A tryptophan in a loop near the C-terminus, flanked by valine and alanine, marked the binding site on the target, a high-potential iron-sulfur protein from Gammaproteobacteria. All structures and binding effects described here were predicted by computation, and none was measured.

Target sequence: MPKIKESDPIAQSLKYVHDASSVDPAQRANPAADQTCANCALVQGPDGDEWRPCQIFPGKLVNAAGWCSVWAPQA

Starting minibinder, 84 residues: SDEEEEIKRMIKAAAYWALKVYAKKAKDEEIKRIAERAKDEYKEKIDKIPAGEAPDFVIKVQKLYNKGDADALEKLVDDFLAEF

Modelled complex:
Amino acid sequence: MPKIKESDPIAQSLKYVHDASSVDPAQRANPAADQTCANCALVQGPDGDEWRPCQIFPGKLVNAAGWCSVWAPQA
Amino acid sequence: SDEEEEIKRMIKAAAYWALKVYAKKAKDEEIKRIAERAKDEYKEKIDKIPAGEAPDFVIKVQKLYNKGDADALEKLVDDFLAEF
Repeated sequence: MPKIKESDPIAQSLKYVHDASSVDPAQRANPAADQTCANCALVQGPDGDEWRPCQIFPGKLVNAAGWCSVWAPQA
Repeated sequence: SDEEEEIKRMIKAAAYWALKVYAKKAKDEEIKRIAERAKDEYKEKIDKIPAGEAPDFVIKVQKLYNKGDADALEKLVDDFLAEF
């Protein structure tokens, strides 16, 4: 399964980045940099994997340290 | 093109999925009521919502949800969804 590219149109539209620390904290609701794909409600696949499927990006892997504009907390 | 329309649908579906999470996770009764209404009305109007506006709406919901500001959250939801 291919890794998503930050340049992919869907990734650009959802402001996806491979490294959440590169995002302006004002874009995230929590000033801490703890919002990542690894703790997002929408990420799939095994915890601990560096590259994981995401229900937002069918057929693509996201970086577990990444972030996008529709990040949502796990339950 | 067909690919562009698919991307627009994916963007709007992603925003809907995030709204569902906030509605499910909400502990405060008033916040939960507002978040549930936002989720339901967004879904009802999803075809009319511009894909470019959906992610920004989610970010604003998240910020007000985290503050626990029910009045501001309800105003945001009302103002956004009234356009469609």

The binder's first helix lay across a largely nonpolar surface running from target Ile10 and Leu14, past Ile56 and Val70, to Pro73. Its third helix added polar contacts, including a salt bridge from Asp56 to target Lys15. Binder Tyr22 and Gln62 both hydrogen-bonded to the backbone of the target tryptophan, Trp71. Each mutant was made from, and compared with, the current lead, initially this design.

Ile11Pro, in the first helix, was predicted to be very harmful. The isoleucine had rested against target Ile10, Ser13 and Leu14, whereas the mutant could not be placed reliably. Proline lacks a backbone NH, so it probably disturbed the helix as well as removing nonpolar contact.

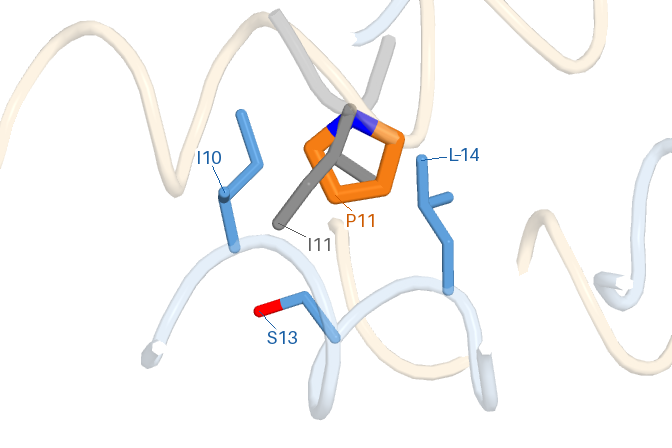
Ile11Pro beside target Ile10, Ser13 and Leu14, with the old side chain gray, the new one orange and target residues blue. The close-ups each come from a single predicted structure, whose polar contacts are dashed; the description keeps to bonds found in a majority of the models.

With Tyr22Lys and Asn66Thr together, predicted affinity fell sharply. Tyr22 had combined its hydrogen bond with packing against target Ala72 and Pro73, while Asn66 had only grazed target Ala29. No dependable binding mode remained. Loss of the ring seemed the likelier cause, although neither edit was tested alone.

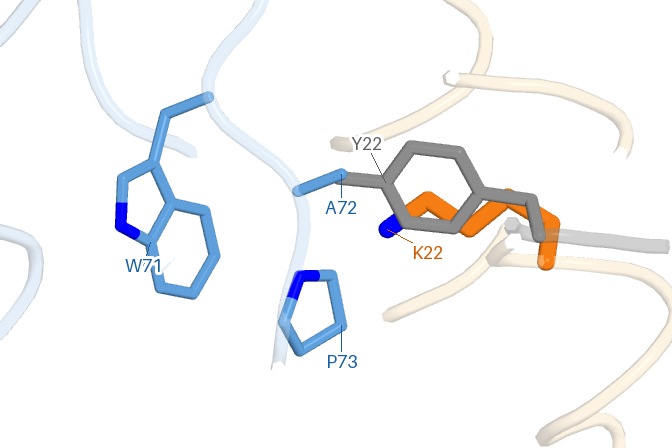
Tyr22Lys laid onto the earlier design's pose, with target Trp71, Ala72 and Pro73.

The mutant carrying Tyr22His and Val58Ile was expected to be a weaker binder. The shorter histidine kept target Pro73 but lost Ala72 and the bond to Trp71, while Ile58 still met target Val70. Binder Pro55 also left target Leu14, and Gln62 lost its bond to the backbone of target Ala29. Either edit could have contributed.

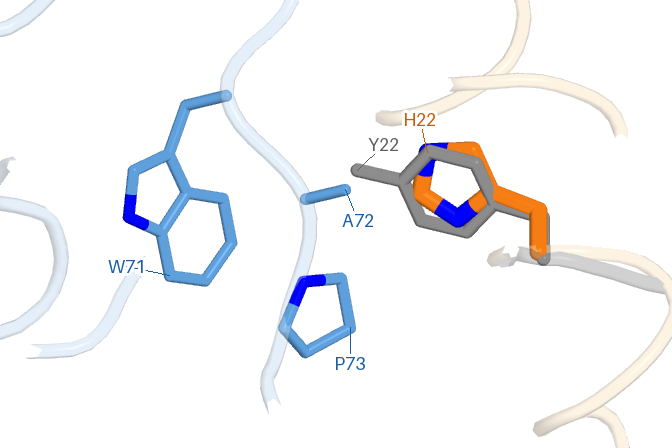
Tyr22His with target Trp71, Ala72 and Pro73.

Val58Ala, in the third helix, greatly decreased predicted affinity. The valine had sat against target Val70, and without it the binder's placement became uncertain. Removing its methyl groups plausibly left a gap in the middle of the interface.

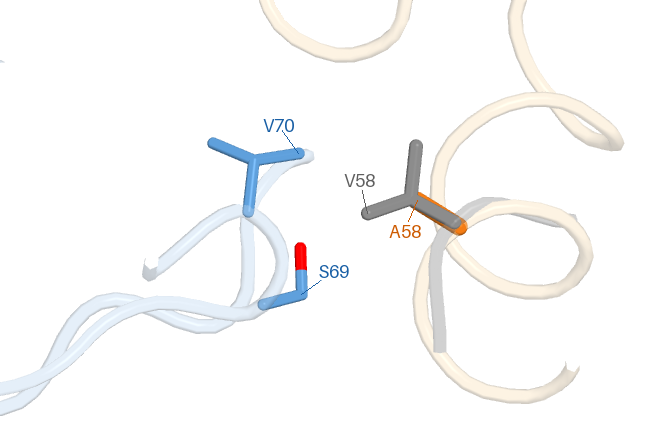
Val58Ala with target Ser69 and Val70.

Ile11Arg was expected to give a much weaker binder. As with proline, no convincing complex emerged. The patch formed by target Ile10, Ser13 and Leu14 offered no countercharge, and probably suited a compact hydrocarbon better than a long, charged side chain.

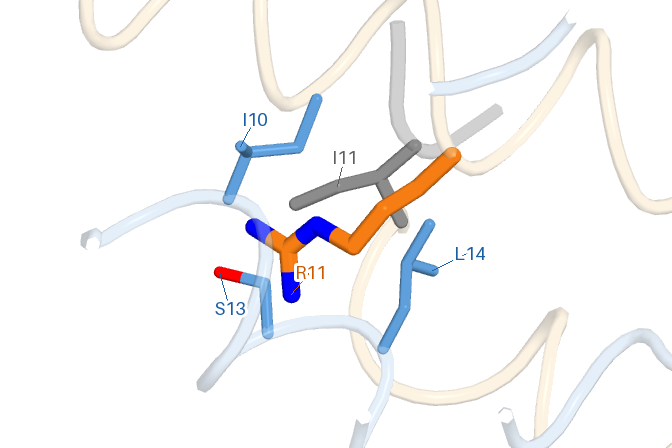
Ile11Arg with target Ile10, Ser13 and Leu14.

Val21Met, late in the first helix, lowered predicted affinity. Methionine retained target Ala41 and Ala72 but lost Pro73, suggesting that the short, branched valine fitted among these residues better than a longer, flexible chain.

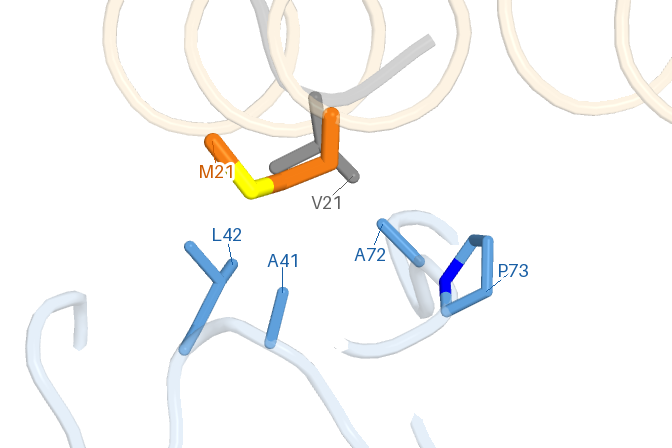
Val21Met with target Ala41, Leu42, Ala72 and Pro73.

After Ala15Glu, predicted affinity fell steeply. Both side chains at this first-helix position merely brushed target Val70, but binder Pro55 lost contact with target Leu14. That change hardly explained so large an effect; a carboxylate may have been costly to confine beside a nonpolar surface.

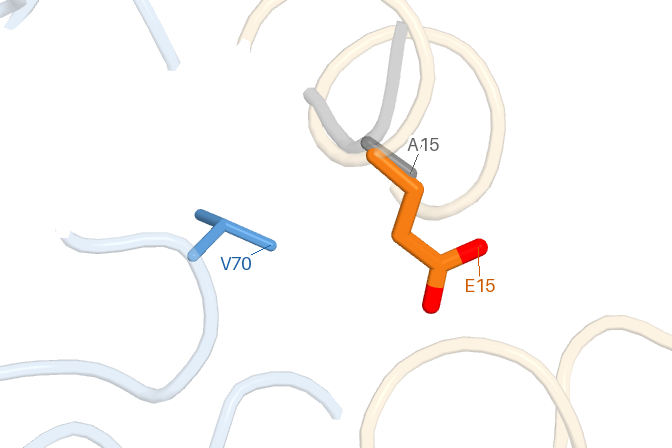
Ala15Glu with target Val70.

Val58Ile alone was predicted to be harmful. Contact with target Val70 persisted and binder Gln62 gained packing against target Trp71, but Pro55 again parted from target Leu14. Since alanine had also fared poorly, position 58 appeared closely matched to the size of valine.

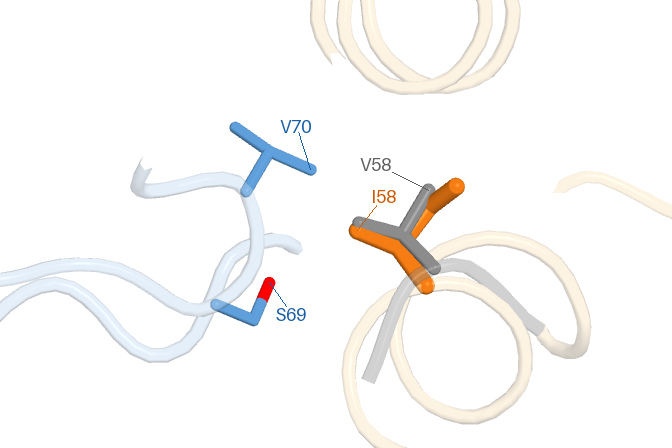
Val58Ile with target Ser69 and Val70.

Ala82Gly was predicted to be harmless, leaving affinity about the same. Neither residue at this fourth-helix position engaged the target consistently. The edit was not retained, and the starting design remained the current lead.

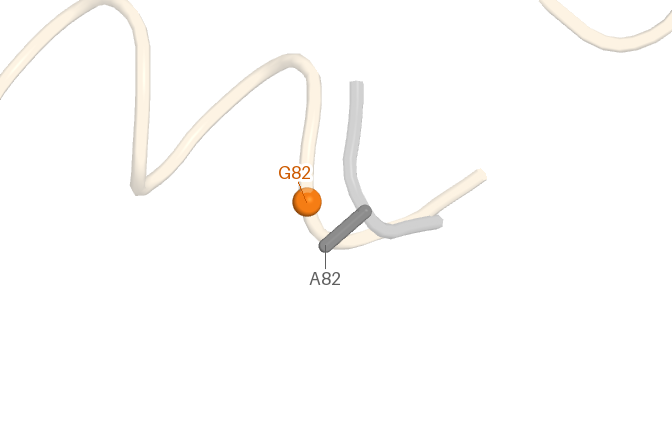
Ala82Gly, with no target residue near enough to be drawn.

With Ala13Arg and Ile59Leu together, predicted affinity rose greatly, and this mutant became the current lead. In the third helix, Ile59 had met target Ser69, whereas leucine also reached Trp67, perhaps because it branches farther from the backbone. Binder Lys63 lost its bond to the backbone of target Ala26. Position 13 made no lasting target contact before or after, but an indirect contribution from arginine could not be excluded, so the gain belonged to the pair.

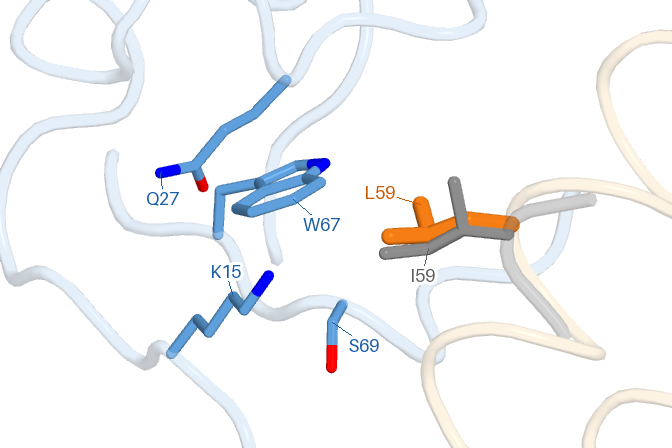
Ile59Leu with target Lys15, Gln27, Trp67 and Ser69.

Ala14Arg was predicted to be very harmful. The alanine's methyl group had pointed from the first helix toward target Ile56, and the mutant had no reliable bound arrangement. Unlike neighboring position 13, this site faced the target and probably had little room for bulk or charge.

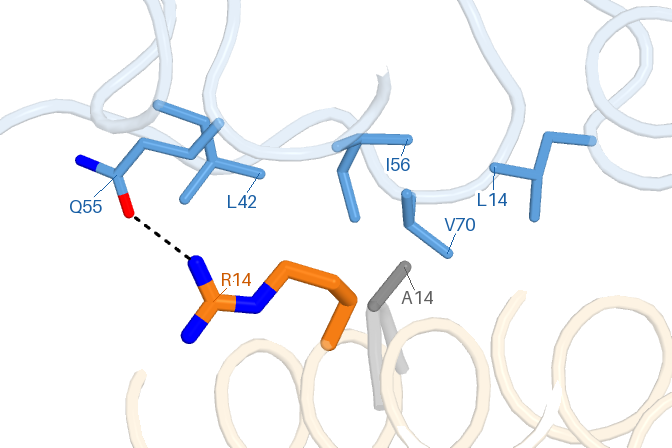
Ala14Arg with target Leu14, Leu42, Gln55, Ile56 and Val70.

Combining Ile7Tyr with Asn66Gln produced a large decrease in predicted affinity. Tyrosine, early in the first helix, kept the contacts with target Pro9 and Ile10 that isoleucine made in the current lead, but binder Ile11 lost target Leu14. Asn66 had skimmed target Asn30, and glutamine added only glancing approaches to Ala29, Gln35 and Trp71. The ring may have displaced the helix, though this mutant could not separate the edits.

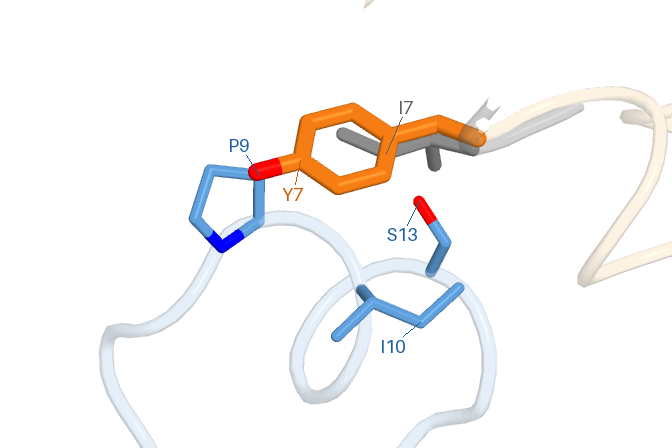
Ile7Tyr with target Pro9, Ile10 and Ser13.

Val58Ala, now made alongside Arg13 and Leu59, was again expected to give a weaker binder, though less drastically. Alanine no longer reached target Val70. Binder Ala18 also lost Val70, Leu59 lost target Ser69 and Lys25 lost packing against target Gln74, while Lys63 regained its bond to target Ala26. The valine thus seemed to help seat both helices.

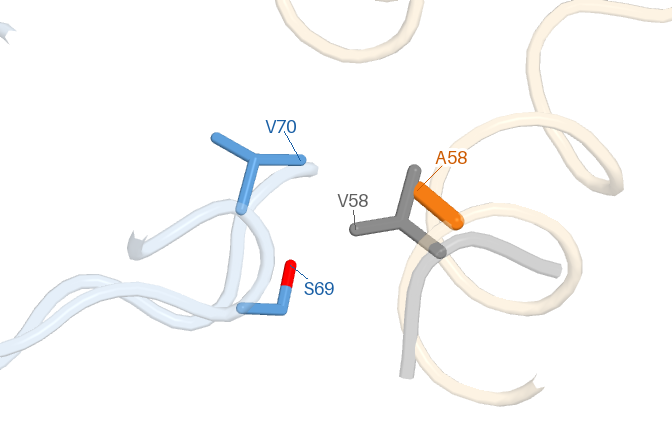
Val58Ala with target Ser69 and Val70.

Predicted affinity fell with Ile7Phe. The ring touched target Ser13 in addition to Pro9 and Ile10, but binder Ile11 lost target Leu14, and Lys25 lost packing against target Pro73 and Gln74. Extra bulk at one end of the helix may have compromised the fit along its length.

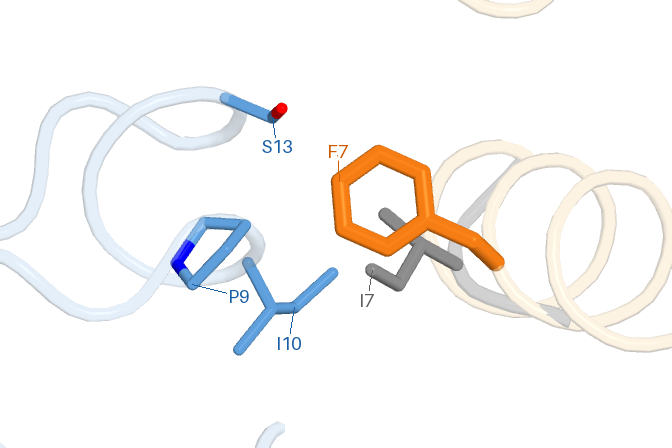
Ile7Phe with target Pro9, Ile10 and Ser13.

Trp17Tyr, in the first helix, was predicted to be harmful. Tyrosine preserved the contacts with target Leu42, Gln55 and Ile56, and binder Ala14 gained target Val70. The contacts therefore did not explain the result, although the larger indole may have covered this patch more fully.

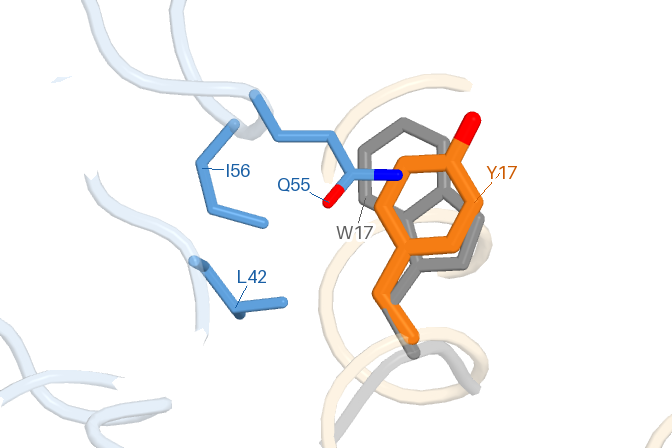
Trp17Tyr with target Leu42, Gln55 and Ile56.

Lys25Val increased predicted affinity and was carried into the current lead. At the end of the first helix, lysine had lain along target Pro73, Gln74 and Ala75 and hydrogen-bonded to the Gln74 backbone. Valine touched only Ala75, so added contact was not the explanation. A short nonpolar side chain may have cost less to immobilize and remove from water.

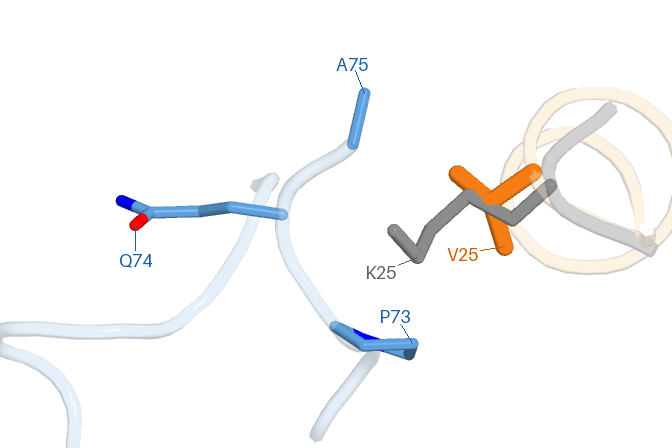
Lys25Val with target Pro73, Gln74 and Ala75.

Gln62Asn was predicted to be helpful and also joined the current lead. The shorter amide kept its contact with target Ala29 and its hydrogen bond to Gln35, but gave up the bond to the Trp71 backbone. The salt bridge from binder Asp56 to target Lys15 and the contact of Leu59 with target Trp67, both of which had lapsed, returned. Shortening the side chain possibly let the third helix settle more favorably.

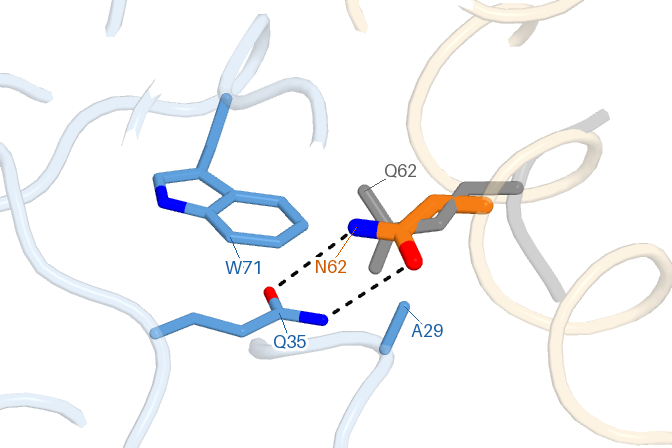
Gln62Asn with target Ala29, Gln35 and Trp71.

The mutant with Ala14Glu and Tyr22Trp was expected to be a much weaker binder. It could not be positioned with confidence. Glutamate put a charge where alanine had met target Ile56, while tryptophan enlarged the ring beside target Ala72 and Pro73 and removed the hydroxyl available to Trp71. Either change might have sufficed.

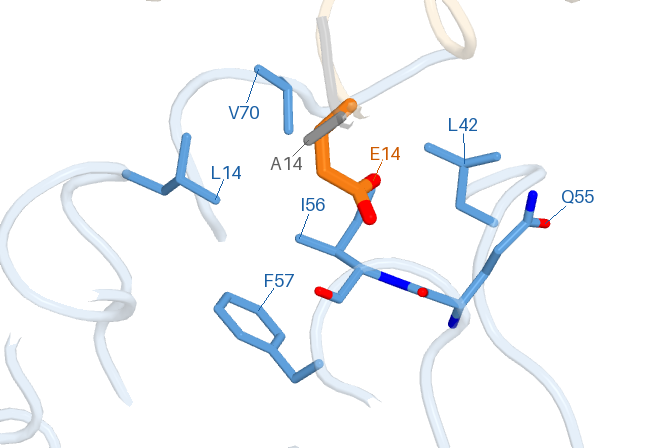
Ala14Glu laid onto the earlier design's pose, with target Leu14, Leu42, Gln55, Ile56, Phe57 and Val70.

Ile7Tyr on its own decreased predicted affinity. Tyrosine kept target Pro9 but lost Ile10, which binder Ile11 picked up. Together with the phenylalanine result, this suggested that an aromatic ring fitted here less well than isoleucine.

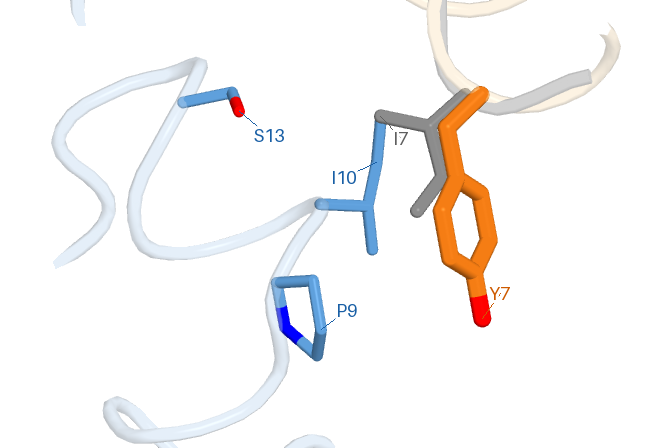
Ile7Tyr with target Pro9, Ile10 and Ser13.

The best design overall carried Ala13Arg, Lys25Val, Ile59Leu and Gln62Asn. Its interface was modelled with confidence, and it was expected to be a much stronger binder than the starting design.

Final sequence: SDEEEEIKRMIKRAAYWALKVYAKVAKDEEIKRIAERAKDEYKEKIDKIPAGEAPDFVLKVNKLYNKGDADALEKLVDDFLAEF

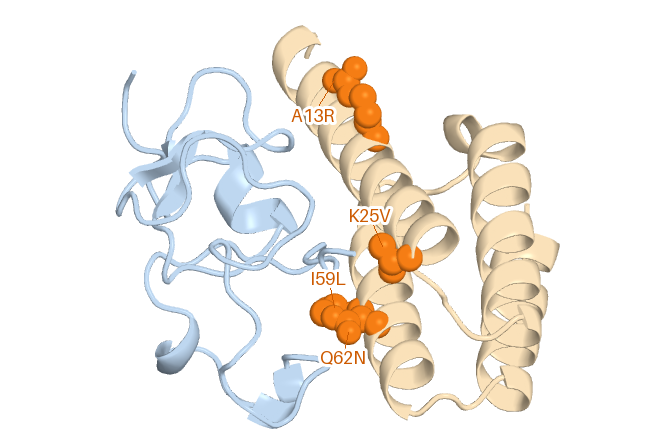
The final complex, with the target pale blue, the binder pale orange and side chains that differ from the start as orange spheres.

The predictions favored a closely fitted nonpolar face on the binder's first helix. It comprised branched aliphatic Ile7 and Ile11 against the target helix spanning Pro9 to Leu14, a small Ala14 against target Ile56, a broad Trp17 over target Leu42, Gln55 and Ile56, and compact valines at 21 and 25 along the target's C-terminal loop. Tyr22 supplied a hydrogen bond to the backbone of target Trp71, although it was only ever replaced in paired edits. On the third helix, the predictions favored Val58 against target Val70, a short amide at 62 bonded to target Gln35, and Leu59, introduced together with Arg13, against target Trp67 and Ser69. They argued against proline at binder position 11, charged residues at 11, 14 and 15, aromatic rings at 7, a smaller ring at 17, a longer chain at 21, and either shrinking or enlarging Val58.